# Nanobody variants against a FeoA-like domain

The target is the ferrous iron transporter FeoA-like domain-containing protein from the Terrabacteria group.

Target sequence: MQPLTKVMQGATCTVKWALGLPETVEKLHELKIEQGSKLQVVCKSSDYMIIGVGSKRYAVGNEIAGRIQV

Starting nanobody, numbered sequentially rather than by an antibody scheme: EVQLLESGGGLVQPGGSLRLSCAASGFTFSSYAMSWVRQAPGKGPEWVSGINSKTNKKYYADSVQGRFTISRDNSKNTLYLQMNSLRAEDTAVYYCARGGPDGIIIFFIPDDFDSRGQGTLVTVSS

Backbone model:
Amino acid sequence: MQPLTKVMQGATCTVKWALGLPETVEKLHELKIEQGSKLQVVCKSSDYMIIGVGSKRYAVGNEIAGRIQV
Amino acid sequence: EVQLLESGGGLVQPGGSLRLSCAASGFTFSSYAMSWVRQAPGKGPEWVSGINSKTNKKYYADSVQGRFTISRDNSKNTLYLQMNSLRAEDTAVYYCARGGPDGIIIFFIPDDFDSRGQGTLVTVSS
Repeated sequence: MQPLTKVMQGATCTVKWALGLPETVEKLHELKIEQGSKLQVVCKSSDYMIIGVGSKRYAVGNEIAGRIQV
Repeated sequence: EVQLLESGGGLVQPGGSLRLSCAASGFTFSSYAMSWVRQAPGKGPEWVSGINSKTNKKYYADSVQGRFTISRDNSKNTLYLQMNSLRAEDTAVYYCARGGPDGIIIFFIPDDFDSRGQGTLVTVSS
């Protein structure tokens, strides 16, 4: 189990859980970023990453991505 | 209900500048990260920039780094995007989007936002 920020660009992973305030976790769930979700790491930058969830892509700050365990 | 209303787009020559605004209502603006997303004709949505709610940390896609500046005014519930040194490839409809309370979440398809706006068209052409 590792934070999403440690996943290599181009790789796919499966969400195990996320840490954070209830509001943050609820927002992730609304985006279908929840236990069992498959994520693709599309792009990594110093402060954020672009992730793919199905056909959709999101930019996520590394402080949030680092709370998602895969 | 969440409402987001973009404005400030227009026609500008390459190298020019524009300032976009997004008026927000229906939620506690200061508690949420906000972002700008653009969609060029015939292309998928592209995340442009975001700003954190707690730290005011700013994030920029590599394609706009150094040219665009995101900002917010929580007393006016308004998000801004200052666009300088505009290029033809910046031509798109620009949308603002509400993100999460602790970070940056963008919706690459406008209908996936917490609310829908019409966006504001920016055309960069000589």

Every structure and outcome here is a computed prediction, and none rests on a binding measurement.

## CDR2 and the base of CDR3

Round 1 swaps Y to L at position 59, in the binder's CDR2, and the variant is expected to be a weaker binder than the starting design. Y59 lies against target D47, Y48 and G61 and hydrogen bonds to target E63. Leucine has neither the ring nor the hydroxyl, which may explain the loss, though the variant cannot be placed reliably on the target.

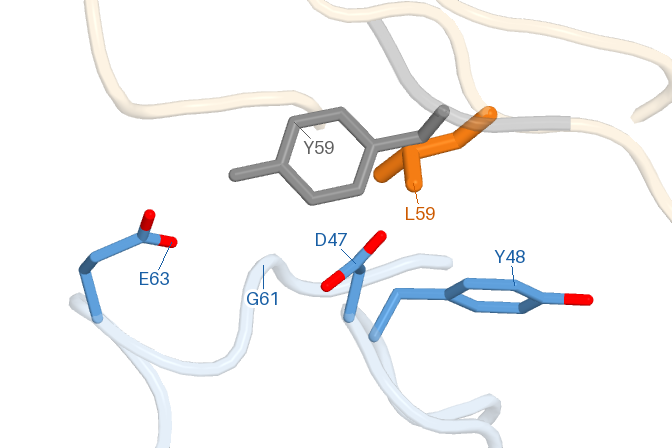
Y to L at position 59, with the old side chain gray, the new one orange, and target D47, Y48, G61 and E63 blue. Each close-up shows one of several predicted models, with close polar atoms joined by dashes; the text counts only contacts that most of the models share.

Round 2 tries Y to Q at position 59, and again a weaker binder is expected. Glutamine can form hydrogen bonds but lacks tyrosine's flat packing surface. No dependable pose emerges, so a need for the ring is only an inference. The starting design remains the parent, the best variant so far.

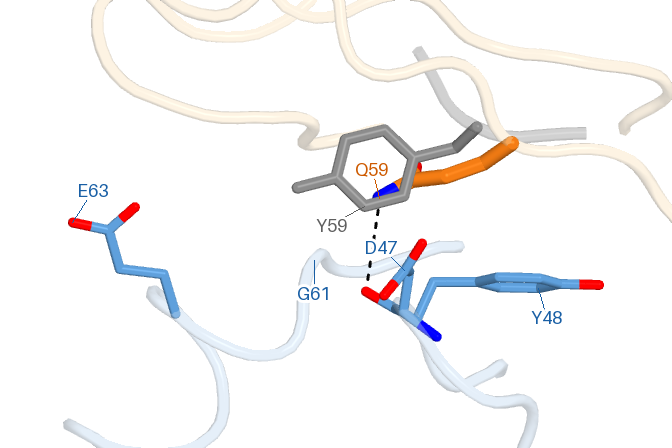
Y to Q at position 59, beside target D47, Y48, G61 and E63.

In round 3, G to F at position 99 is expected to make a much weaker binder. This glycine at the base of CDR3 has no consistent contact with the target, and the variant's placement is uncertain. Contacts do not explain the drop; a bulky ring may disturb the loop's shape.

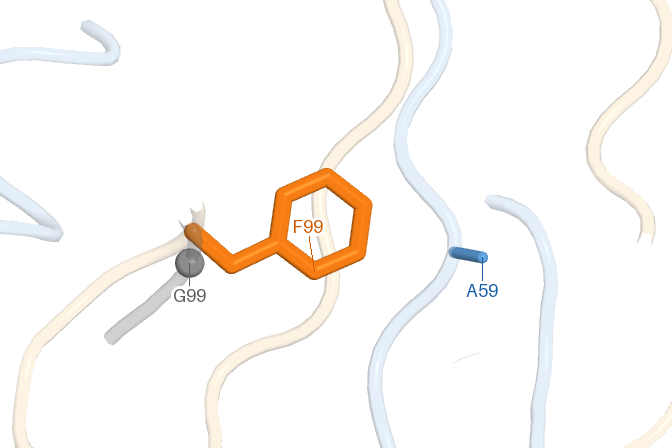
G to F at position 99, with target A59.

## CDR3 along the target's strand and helices

Round 4 swaps I to P at position 105, in the middle of CDR3, and the result is expected to be a stronger binder. Isoleucine rests on target V60. Proline instead meets target G61, E63 and I64, and its backbone hydrogen bonds to that of G61. Binder I104 also gains contact with target T24. Proline's restricted backbone may hold the loop in a shape that suits this junction of strand and helix. The variant becomes the parent.

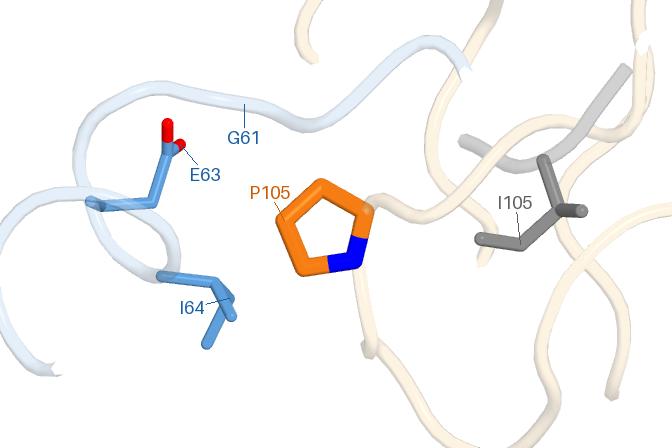
I to P at position 105, with the old binder laid onto the new pose near target G61, E63 and I64.

With I to V at position 109, round 5 is expected to give a far weaker binder. The parent's I109 touches target I50, R57 and Y58 and pairs with the backbone of R57. Valine keeps all of this except the contact with I50. It is only one carbon smaller, which suggests that reaching this hydrophobic strand residue matters.

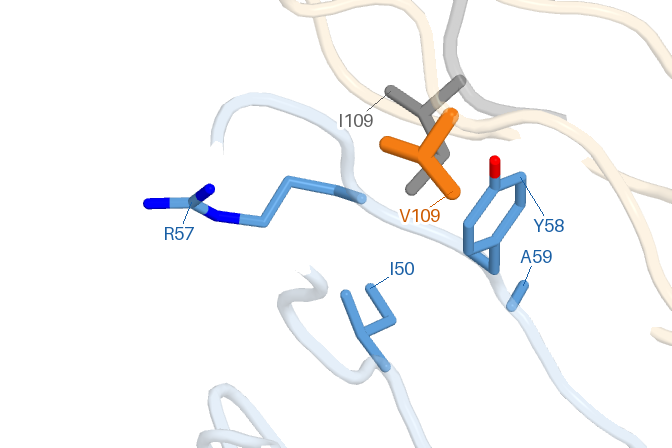
I to V at position 109, among target I50, R57, Y58 and A59.

Round 6 changes P to D at position 110, and this variant is expected to be a much stronger binder. Proline makes no lasting contact here. Aspartate lies against target K56 and R57, hydrogen bonds to the backbone of R57 and forms a salt bridge with its side chain. A negative charge plausibly suits these adjacent basic residues. The new parent carries both P105 and D110.

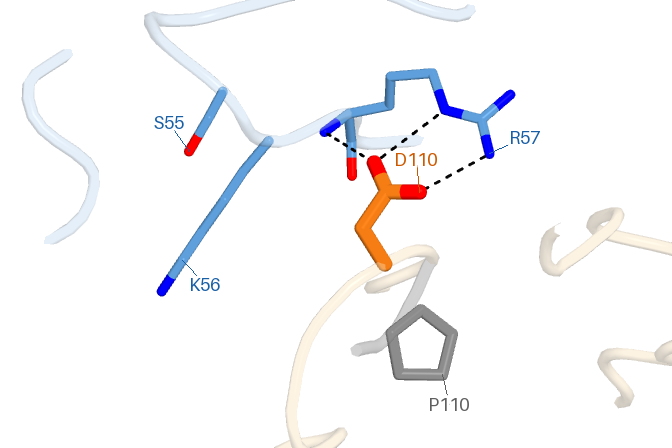
P to D at position 110, beside target S55, K56 and R57.

Round 7 swaps I to W at position 109, and a much weaker binder is expected. Tryptophan still touches target I50, R57 and Y58 and adds A59, but its backbone no longer pairs with R57. That arginine also loses its packing and salt bridge with binder D110 and its hydrogen bond to the backbone of framework P45. The large ring seems to unsettle the polar network next to it.

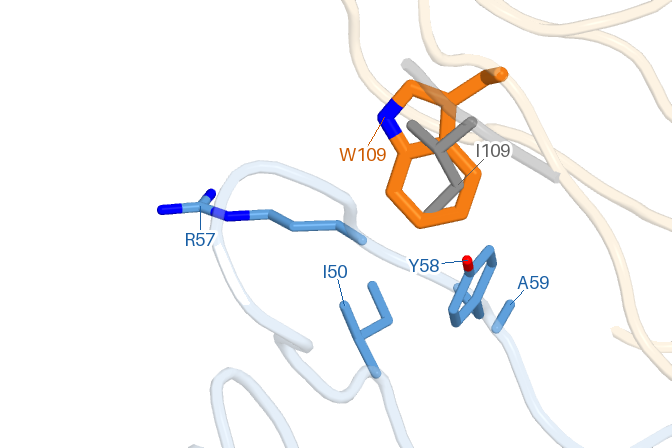
W in place of I at position 109, with target I50, R57, Y58 and A59.

In round 8, I to F at position 104 is expected to yield a weaker binder. Isoleucine touches target T24, while phenylalanine spreads across the helical residues T24, K27 and I64. The broader contact does not account for the decline, although a rigid ring could fit less comfortably here.

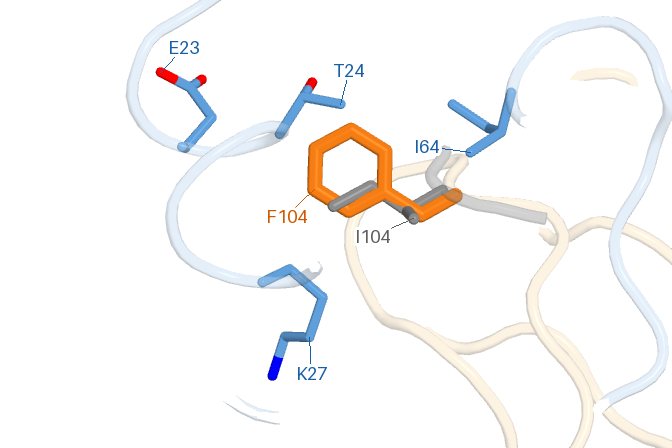
I to F at position 104, near target E23, T24, K27 and I64.

The round 9 variant, P to H at position 105, is expected to be a weaker binder than the parent. Histidine preserves the backbone hydrogen bond with target G61 but gives up proline's packing against G61, E63 and I64. That bond alone is apparently not all that proline contributes.

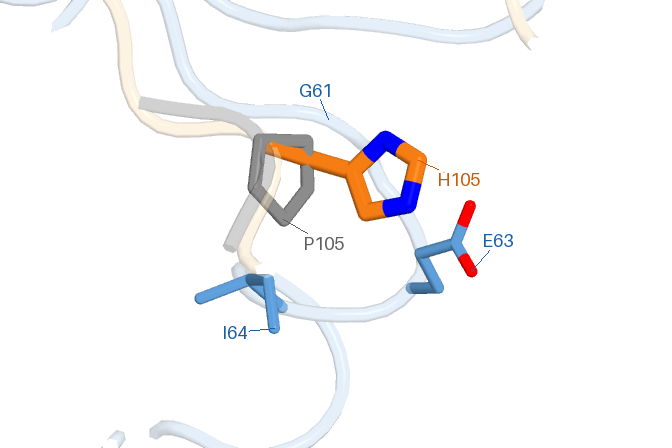
P to H at position 105, with target G61, E63 and I64.

Round 10 swaps F to Y at position 107, and the expectation is a much weaker binder. Both residues sit against target A59 and pair with its backbone, so the contacts leave the difference unexplained. One possibility is that the added hydroxyl lands where it has no room or no polar partner.

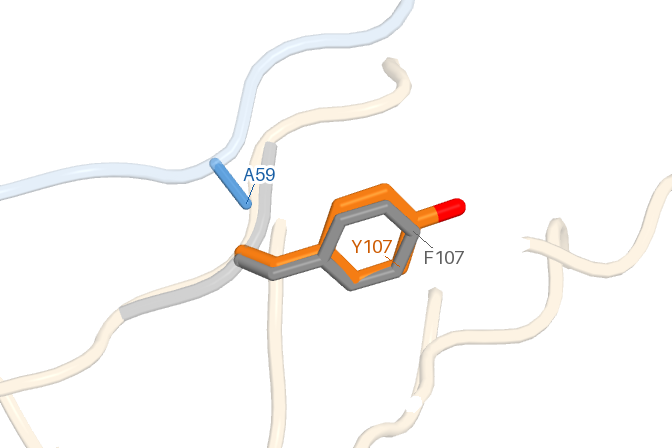
F to Y at position 107, beside target A59.

D to N at position 110, in round 11, is expected to make a weaker binder. Asparagine keeps the contact with target K56 and the hydrogen bond to the R57 backbone, and adds one to the backbone of target S55. The salt bridge and packing with R57 disappear, as does binder P45's bond to it. Since the two side chains are similar in size, the missing charge is the likely cause.

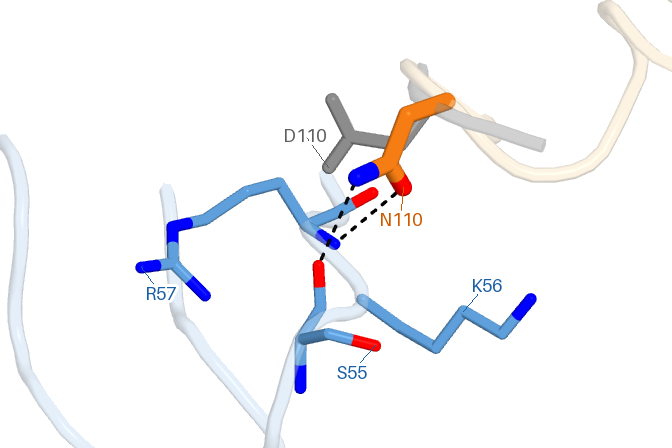
D to N at position 110, near target S55, K56 and R57.

Round 12 tries F to V at position 107, which is expected to produce a far weaker binder. The parent's phenylalanine holds target A59 through both packing and backbone pairing, whereas the valine variant has no trustworthy pose. A small branched side chain may leave this stretch of CDR3 poorly supported.

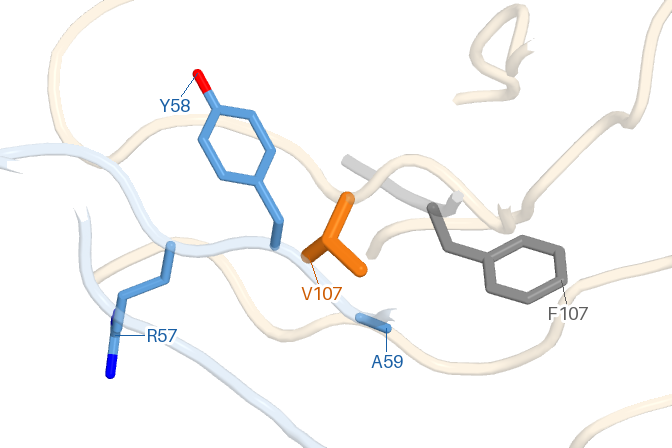
F to V at position 107, with target R57, Y58 and A59.

Round 13 swaps D to Y at position 110, and the variant is expected to be a much weaker binder. Tyrosine leans on target R57 without aspartate's salt bridge, hydrogen bond or contact with target K56. Binder I109 picks up target A59, but binder P45 loses its bond to R57. Aromatic packing appears to be a poor substitute for charge pairing here.

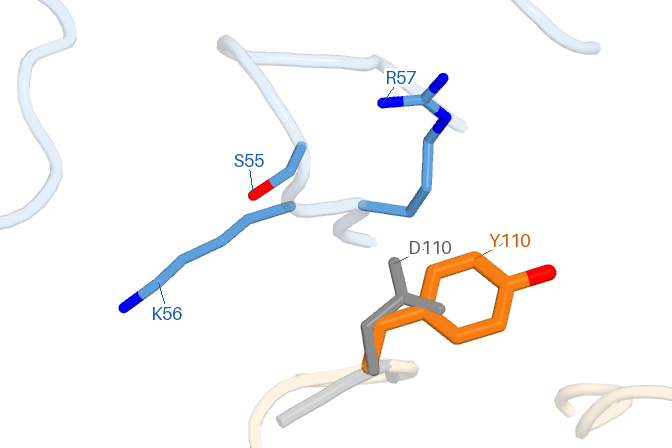
Y in place of D at position 110, beside target S55, K56 and R57.

For round 14, P to G at position 105, a much weaker binder is expected. Like histidine, glycine retains the backbone bond to target G61 and loses the packing on G61, E63 and I64. A new contact between binder I106 and target I64 does not compensate. Glycine's flexibility may loosen the loop, which would explain why it costs more than histidine.

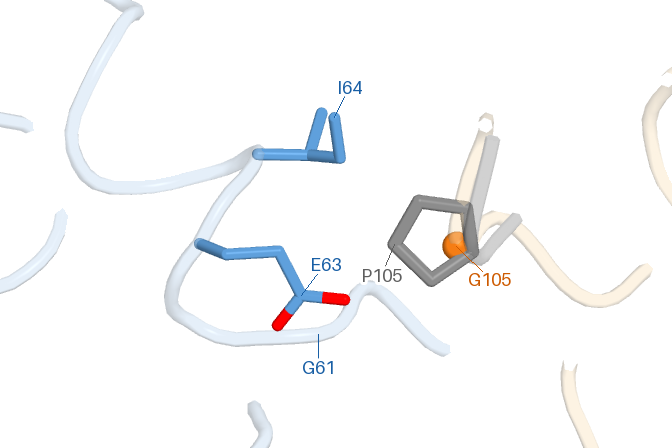
P to G at position 105, near target G61, E63 and I64.

In round 15, D to Q at position 110 is expected to give a far weaker binder. Glutamine only grazes target S55, K56 and R57, so aspartate's salt bridge and hydrogen bond are gone, along with binder P45's bond to R57. Asparagine is also neutral but costs less, suggesting that short length matters as well as charge.

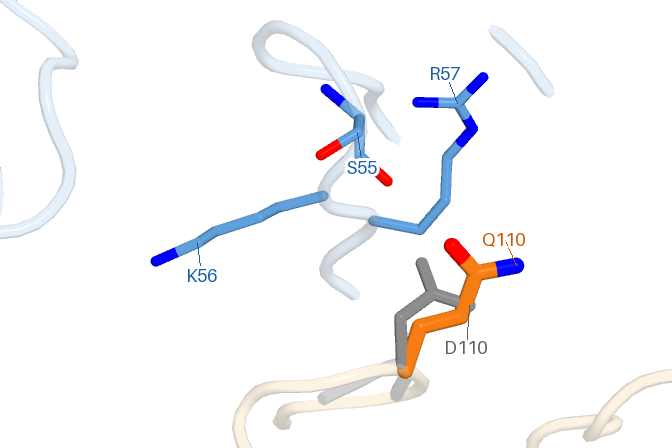
D to Q at position 110, with target S55, K56 and R57.

Round 16 changes F to P at position 107, and this too is expected to be a much weaker binder. Its position on the target cannot be modelled with confidence. Proline removes the aromatic ring and has no backbone NH, so it could compromise both the packing and the backbone pairing with target A59.

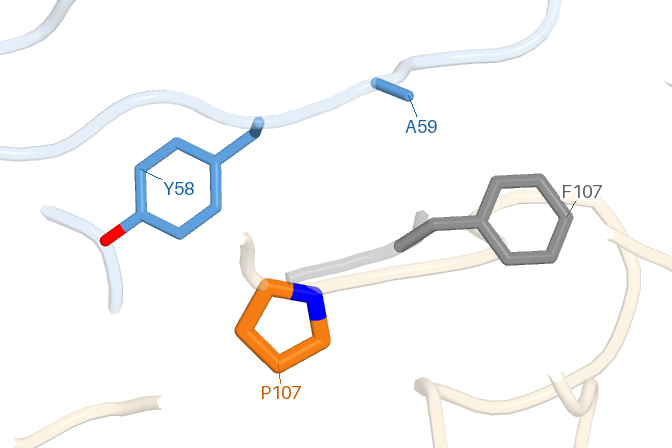
F to P at position 107, with the variant laid onto the earlier design's pose beside target Y58 and A59.

## CDR2 and the helix-facing side of CDR3

Round 17 repeats Y to Q at position 59, now in the parent carrying P105 and D110, and a much weaker binder is expected. Glutamine merely brushes target D47, where tyrosine covers D47, Y48 and G61 and hydrogen bonds to target E63. The added CDR3 contacts do not seem to make this CDR2 anchor dispensable.

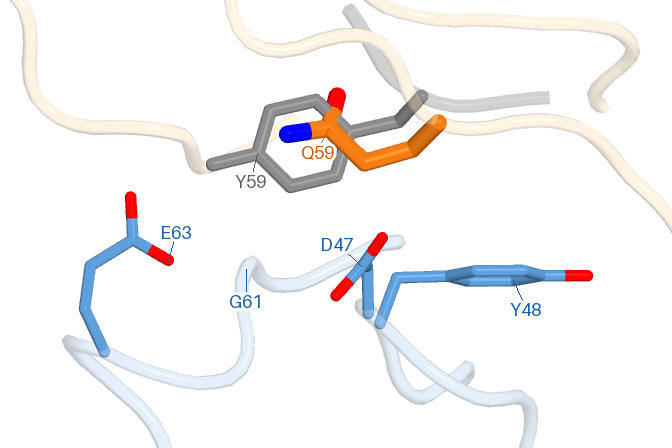
Q in place of Y at position 59, with target D47, Y48, G61 and E63.

Round 18 swaps F to R at position 108, and the result is expected to be a weaker binder. Phenylalanine spans target L31 on a helix and Y58 on a strand, while arginine keeps only Y58. A charged side chain probably suits this hydrophobic patch less well, particularly with target K27 and R57 nearby.

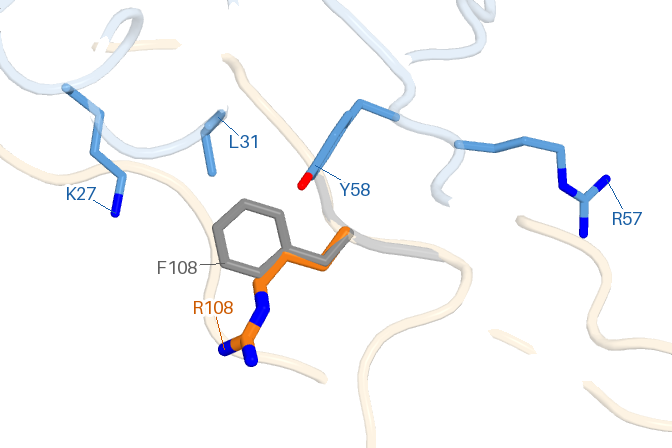
F to R at position 108, among target K27, L31, R57 and Y58.

In round 19, G to L at position 100 is expected to make a stronger binder. Glycine has no stable contact, and leucine itself only skims target K27 and L31. The gains appear further along the loop, where binder I104 reaches target K27 and binder I106 reaches target V60 and I64. Leucine may therefore act indirectly, by bracing CDR3 against the target. The swap is kept.

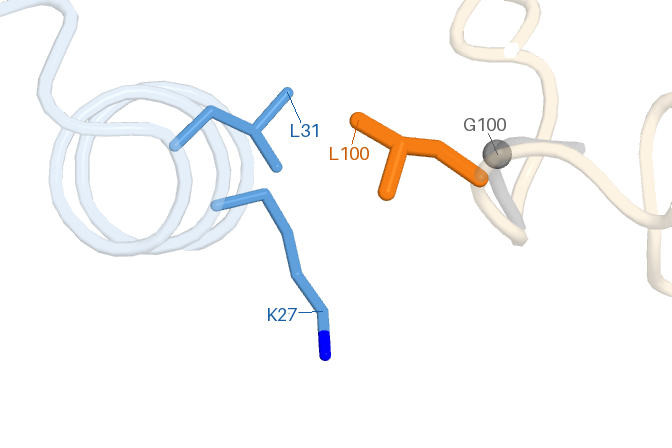
G to L at position 100, near target K27 and L31.

## The interface as a whole

The best design of the series combines L100, P105 and D110. It is expected to be a much stronger binder than the starting nanobody, and its interface is predicted with confidence.

Final sequence: EVQLLESGGGLVQPGGSLRLSCAASGFTFSSYAMSWVRQAPGKGPEWVSGINSKTNKKYYADSVQGRFTISRDNSKNTLYLQMNSLRAEDTAVYYCARGLPDGIPIFFIDDDFDSRGQGTLVTVSS

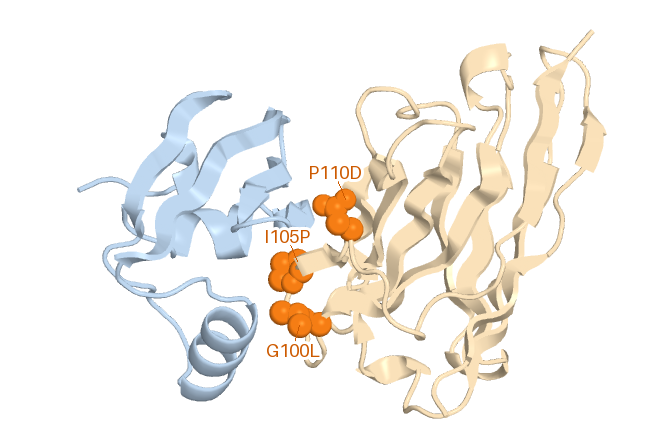
The whole final complex, with the target pale blue, the binder pale orange and the side chains that differ from the start as orange spheres.

The predictions favor a CDR3 that runs along the target strand from R57 to G61, pairing with its backbone and covering the nearby hydrophobic surface. On the binder, that means proline at 105 beside target G61 and I64, phenylalanine at 107 on target A59, and phenylalanine at 108 across target L31 and Y58. Isoleucine fits at 109, where it reaches target I50, and is preferred to phenylalanine at 104. Leucine at 100 appears to help binder I104 and I106 settle onto the target.

Around this core, the predictions favor a short acidic side chain at binder position 110, paired with target R57, and tyrosine at 59, packing on target Y48 and bonding to target E63. The final model also shows salt bridges from binder K57 to target D47 and from binder D111 to target K56, with framework W47 against target Y48 and A59, though no swap tests these.

The changes to avoid in the binder, by these predictions, are a bulky ring at 99, loss of the ring at 59, a neutral or longer residue at 110, and a positive charge at 108. Trading proline at 105 for a more flexible residue is also disfavored. Even conservative swaps call for care in the core, where an added hydroxyl at 107 or a missing carbon at 109 is expected to weaken binding greatly.